# A nanobody against a bacterial anti-sigma factor antagonist

A glutamate stands on a helix of this anti-sigma factor antagonist from Planctomycetota, its charge right beside a patch of hydrophobic side chains. A nanobody covering the site must accommodate both. Every structure and binding outcome described here is computed, not measured.

Target sequence: MKIETQQVGTVEVFKPIGTLVEDDATTFAQKLKRRLSSSSARVVLDLHEVPYVDSTAIEALLDAAEQMEQRTSRLRLVSVAPTVREVLELTGLSKRMQFFEQVQDAVRSFL

Starting nanobody: DVQLVESGGGLVQPGGSLRLSCAASESIVGRYAMAWYRQGPGEQRELVAVIFRSGVTNYADSVKGRFTISRDNAKNMVYLLMSNLRPEDTAVYYCNRLLDGPWGQGTQVTVSS

Residues are numbered sequentially along each chain, not by an antibody scheme. The glutamate is target E59. At the start, binder R53 hydrogen-bonds to it through the backbone, while neighboring F52 in CDR2 lies against target I58, E59, L62, T91 and L93. In CDR3, binder L98 touches target S55 and T91, and binder L99 meets target D54 and V87.

Each mutant is compared with the parent sequence, the best design so far. Swaps always refer to the binder.

## CDR1, CDR2 and the helix carrying E59

Y32->T + A33->V, both in CDR1, is computed to be unfavorable. The larger valine makes fuller contact with target S55 and E59, but threonine, like tyrosine, only grazes S55. Binder L98 also leaves S55, so a local gain comes with a loss elsewhere.

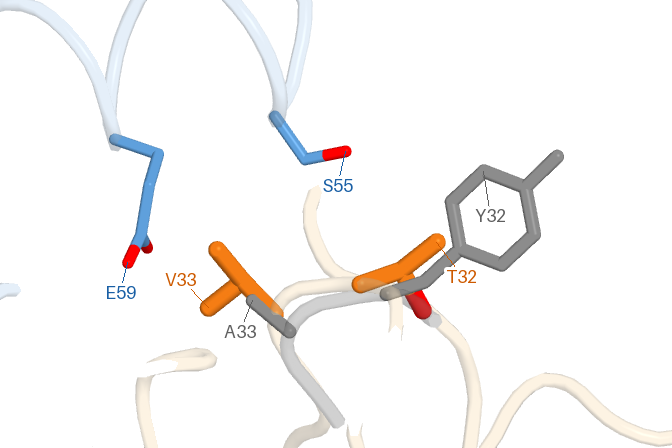
Y32->T + A33->V near target S55 and E59, with old side chains gray, new ones orange and target residues blue. In every panel, a dashed line is a polar contact in that particular model; the text counts only contacts that most of the models share.

I28->S + V29->F + Y32->S is computed to be favorable and becomes the parent sequence. Positions 28 and 29 make no lasting target contact, and S32 only brushes target S55 and E59. Although binder L98 leaves S55, binder A33 gains packing and a backbone hydrogen bond with E59, and binder V50 reaches target T91. The loop may sit better, but no single swap can be credited.

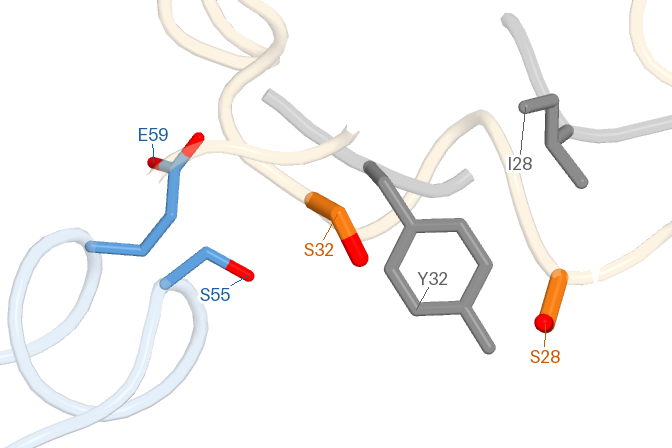
I28->S and Y32->S, with target S55 and E59.

R53->Y is computed to be neutral, and the parent sequence stays. Arginine's salt bridges to target E59 and D63 disappear, while the backbone hydrogen bond to E59 survives and binder F52 gains contact with target T91. The charge appears dispensable here.

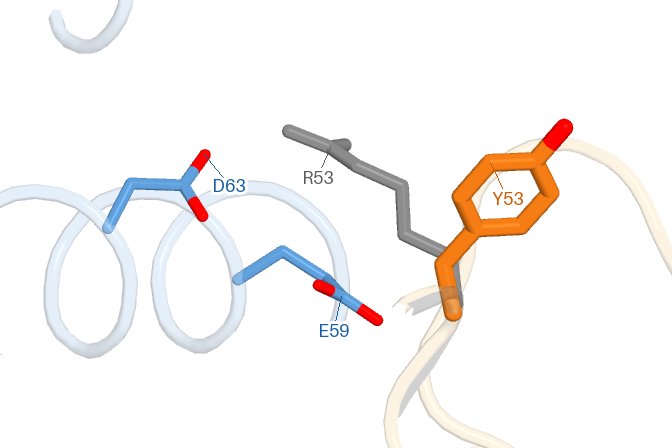
R53->Y beside target E59 and D63.

For S32->H + A33->Y + V56->K, the computed result is strongly unfavorable. Lysine keeps valine's contact with target L62 and adds salt bridges to D63 and E66, while histidine merely skims target S55. Tyrosine, however, gives up alanine's hold on E59 for target V87 and T91. The nanobody shifts, forming new hydrogen bonds but breaking binder R53's salt bridge to E59 and binder L47's contact with target L90. The added charge pairs do not rescue this arrangement.

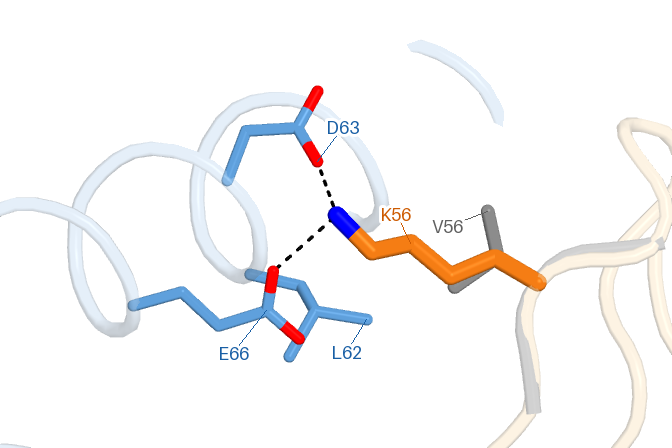
V56->K with target L62, D63 and E66, the old binder laid onto the new pose.

A33->V + R53->G is computed to be unfavorable. Valine still touches target E59, but its backbone hydrogen bond moves to target S55. Glycine keeps its backbone bond to E59 while losing arginine's packing and salt bridges. Since tyrosine was tolerated at 53, lost charge alone is an unlikely explanation.

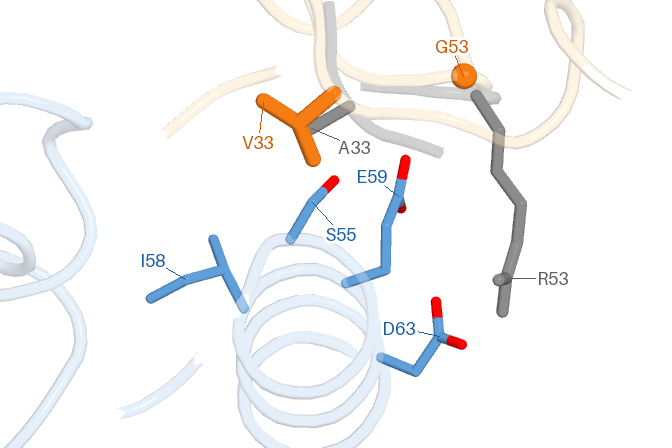
A33->V + R53->G with target S55, I58, E59 and D63.

The pair S32->T + A33->V is computed to be favorable, and both swaps are carried forward. Where serine hardly touched the target, threonine rests against S55 and hydrogen-bonds to its side chain and backbone. Valine keeps the backbone bond to target E59 and extends to I58. These same residues were unfavorable in the first mutant, which had I28 and V29, suggesting that their value depends on the rest of the loop.

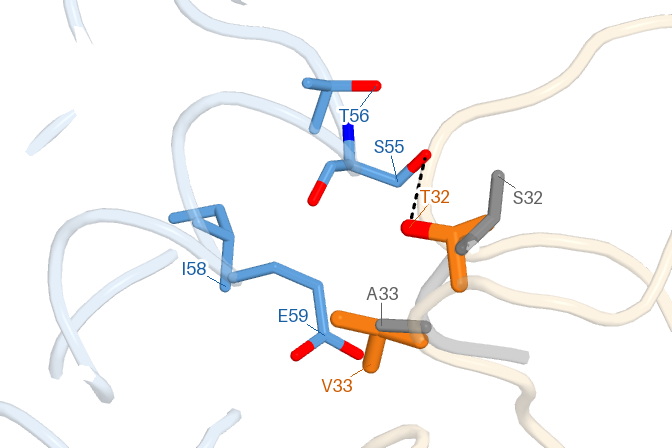
S32->T + A33->V against target S55, T56, I58 and E59.

V33->I is computed to be strongly unfavorable. Isoleucine touches target S55, I58 and E59 but loses the backbone hydrogen bond to E59. Binder T32 loses its packing and its bond to the S55 backbone, and binder R53 its salt bridge to E59. One extra carbon seems enough to disturb the close fit.

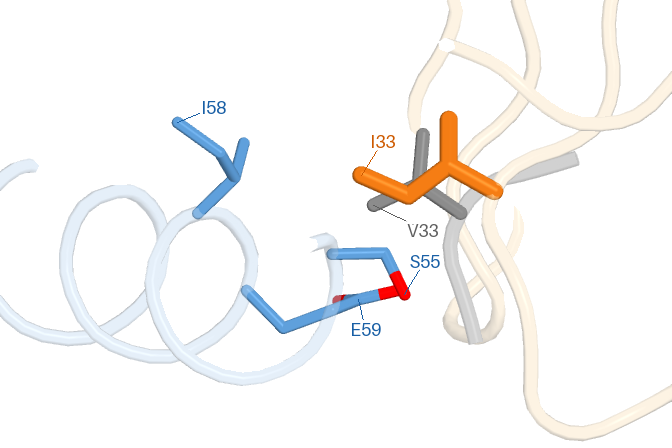
V33->I beside target S55, I58 and E59.

With T32->Y, the computed effect is strongly unfavorable. Tyrosine lies against target S55 without threonine's hydrogen bonds, and binder V33 loses its backbone bond to target E59. The ring probably holds the loop away from the helix.

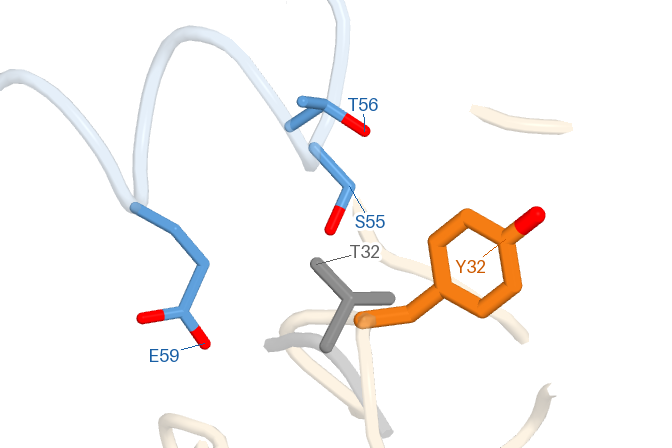
T32->Y near target S55, T56 and E59.

## The hydrophobic patch and surrounding loops

V33->R + V50->H + S54->P is computed to be strongly unfavorable, with no reliable binding arrangement. In the parent sequence, V33 meets target I58 and E59, V50 meets target T91, and binder S54 grazes target L62. Larger polar groups may crowd the interface and proline may distort CDR2, but their effects cannot be separated.

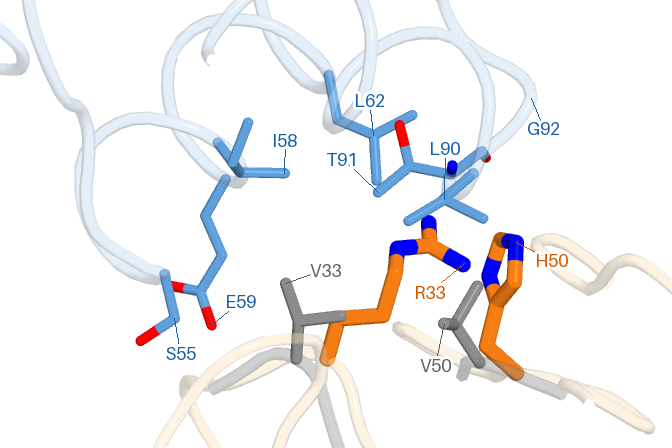
V33->R and V50->H with nearby target residues, including I58, E59 and T91.

F52->Y is computed to be strongly unfavorable, leaving the nanobody's placement uncertain. Tyrosine adds only a hydroxyl to the ring that sits among target I58, L62, T91 and L93. That largely nonpolar setting may offer it neither room nor a suitable hydrogen-bond partner.

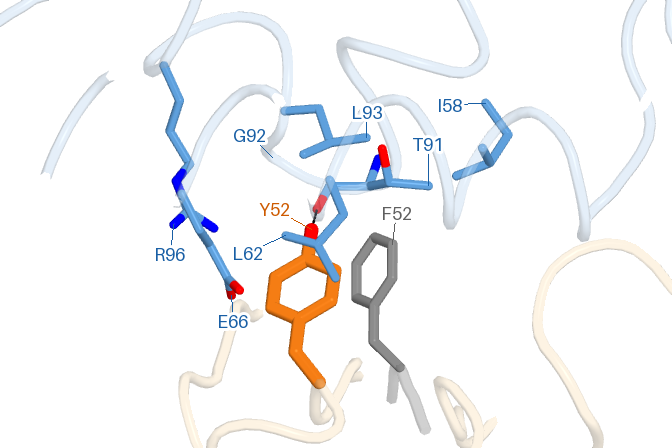
F52->Y among target residues including I58, L62, T91 and L93.

In CDR3, L98->F is computed to be favorable and joins the parent sequence. Leucine touched target I58 and T91, whereas phenylalanine lies on V87 and T91. The broader ring plausibly covers this nonpolar surface better.

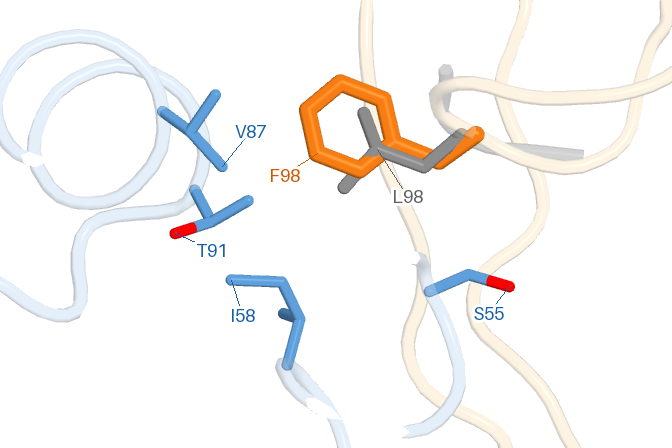
L98->F with target S55, I58, V87 and T91.

Reversing an earlier swap, F29->V is computed to be unfavorable. Neither residue holds a contact with the target, yet binder V33 loses target I58 and binder V50 loses target T91. Phenylalanine may therefore act indirectly, by supporting the shape of CDR1.

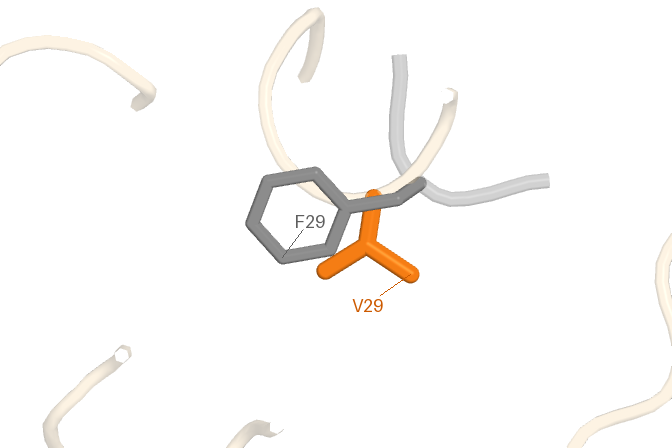
F29->V, with no target residue close enough to be drawn.

T32->N + F52->Q is computed to be strongly unfavorable. Asparagine loses threonine's hydrogen bond to target S55. Glutamine hydrogen-bonds to target R96 and the T91 backbone, but of the ring's packing only that with L62 remains. Binder V33 also leaves target S55 and I58, and binder R53 loses its backbone bond to E59. The new polar contacts appear a poor exchange.

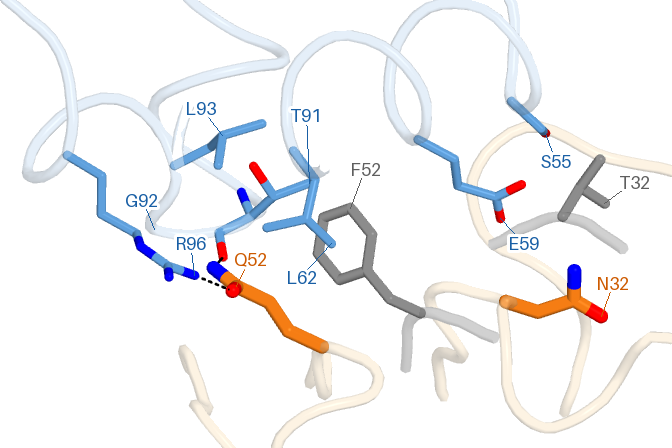
T32->N + F52->Q with target residues including S55, L62, T91 and R96.

## Around S55, E59 and T91

The computed outcome of T32->V + V33->A + R53->Q is strongly unfavorable. Valine lacks the hydroxyl that could bond to target S55, alanine only grazes that residue, and glutamine makes no lasting contact. Both backbone bonds to target E59 vanish, and the nanobody shifts, drawing binder F52 off target T91 and L93.

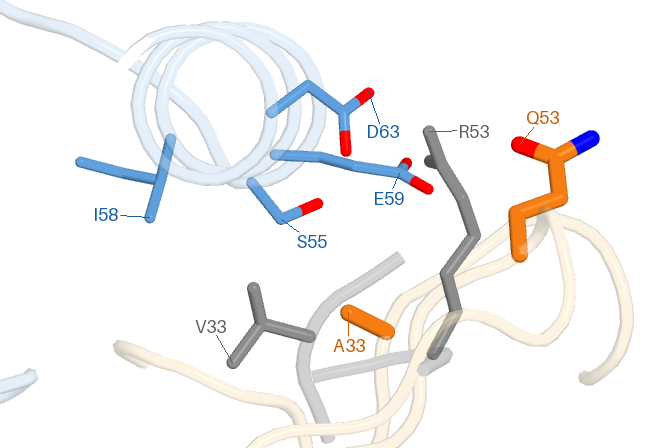
V33->A and R53->Q with target S55, I58, E59 and D63.

G30->S is computed to make no appreciable difference and is not kept. Neither residue engages the target, and CDR1 seems to tolerate a small side chain here.

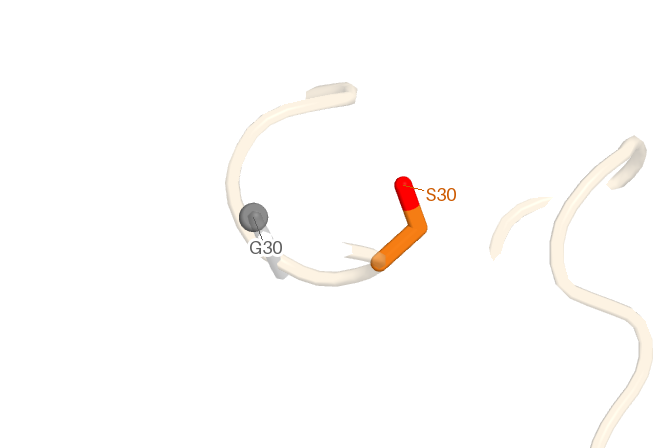
G30->S, with no target residue near enough to be shown.

R31->A + T32->S + F98->L is computed to be strongly unfavorable. Alanine just brushes target E59, where arginine had no steady contact. Serine loses threonine's hydrogen bond and packing at target S55, and leucine trades target V87 and T91 for I58. The reversal at 98 probably contributes, given its earlier isolated effect.

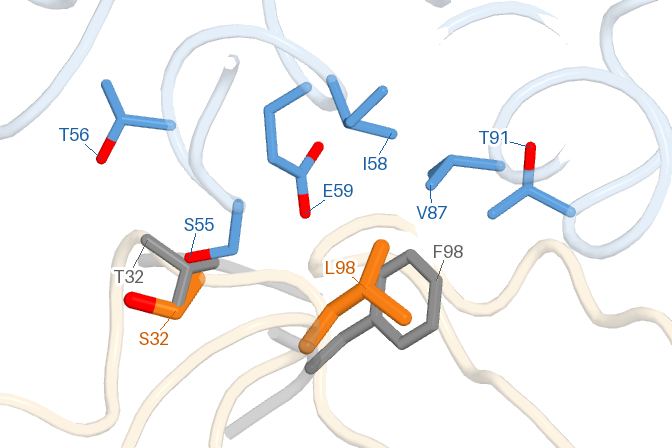
T32->S and F98->L with target residues including S55, I58, V87 and T91.

In CDR2, R53->T + S54->A + N58->R is computed to be strongly unfavorable, and no dependable complex emerges. The swaps remove the arginine paired with target E59 and D63, a serine grazing target L62, and an asparagine that bonds to the target's L90 backbone and touches T91 and G92. Which loss matters most is unresolved.

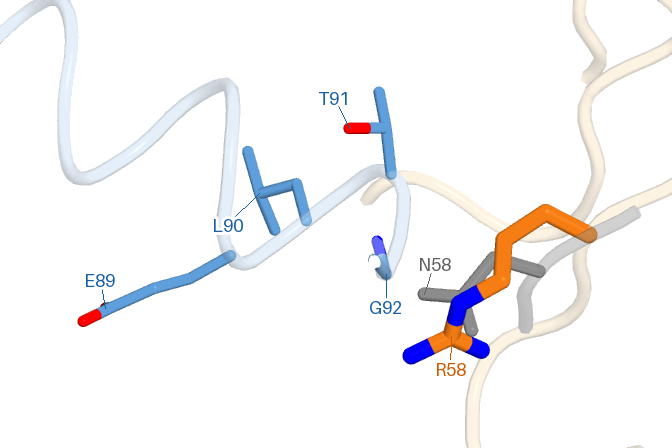
N58->R near target E89, L90, T91 and G92.

F52->W is computed to be strongly unfavorable, again without a trustworthy placement. Tryptophan is aromatic, but its double ring is probably too large for phenylalanine's space among target I58, L62 and L93.

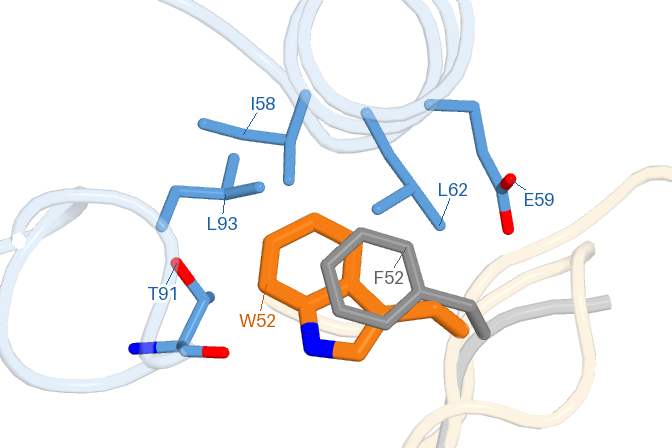
F52->W with target I58, E59, L62, T91 and L93, the mutant laid onto the earlier design's pose.

For F52->K, the computed result is also strongly unfavorable, and the binding arrangement is uncertain. Despite nearby target E59, a flexible, charged chain seems a poor substitute for a flat ring in this hydrophobic patch.

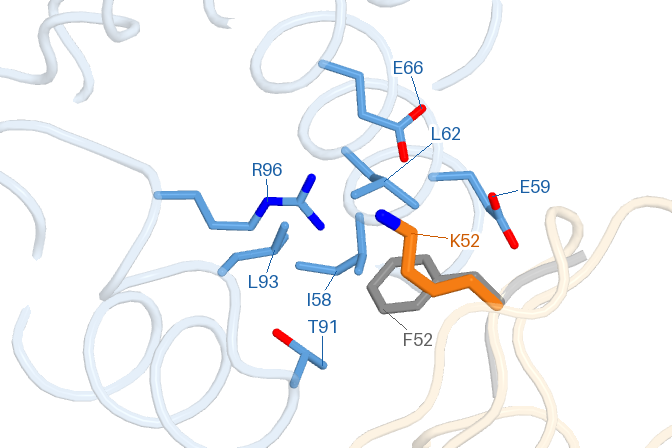
F52->K with target residues including I58, E59, L62 and L93, the mutant laid onto the earlier design's pose.

## What the target wants

The best design is the parent sequence established by L98->F, carrying I28->S + V29->F + Y32->T + A33->V + L98->F relative to the start. It is computed to be far more favorable than the starting nanobody, with a confidently predicted interface.

Final sequence: DVQLVESGGGLVQPGGSLRLSCAASESSFGRTVMAWYRQGPGEQRELVAVIFRSGVTNYADSVKGRFTISRDNAKNMVYLLMSNLRPEDTAVYYCNRFLDGPWGQGTQVTVSS

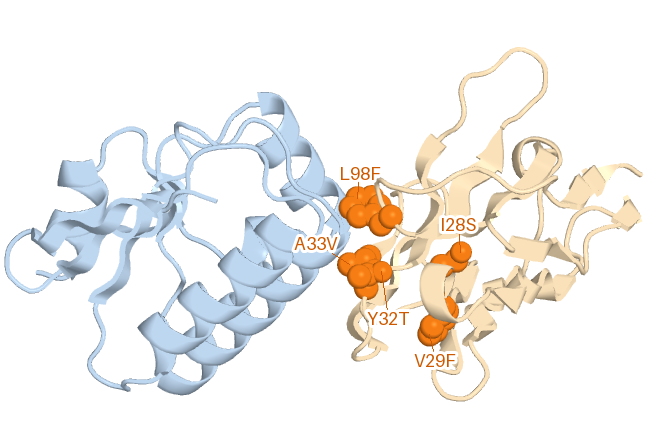
The final complex, with the target pale blue, the binder pale orange and side chains that differ from the start as orange spheres.

The predictions favor phenylalanine at binder position 52 against target I58, L62, T91 and L93, and another at 98 over target V87 and T91. In CDR1, they favor a small hydrogen-bonding threonine at 32 facing target S55 and a compact valine at 33, apparently supported by binder F29. Target E59 takes backbone hydrogen bonds from binder positions 33 and 53, with arginine or tyrosine acceptable at 53. Binder N58, bonded to the target's L90 backbone, is retained but was never tested alone.

The predictions argue against enlarging the side chains at binder positions 32 and 33, against larger, polar or charged replacements for F52, and against gaining salt bridges or hydrogen bonds at the expense of this close fit.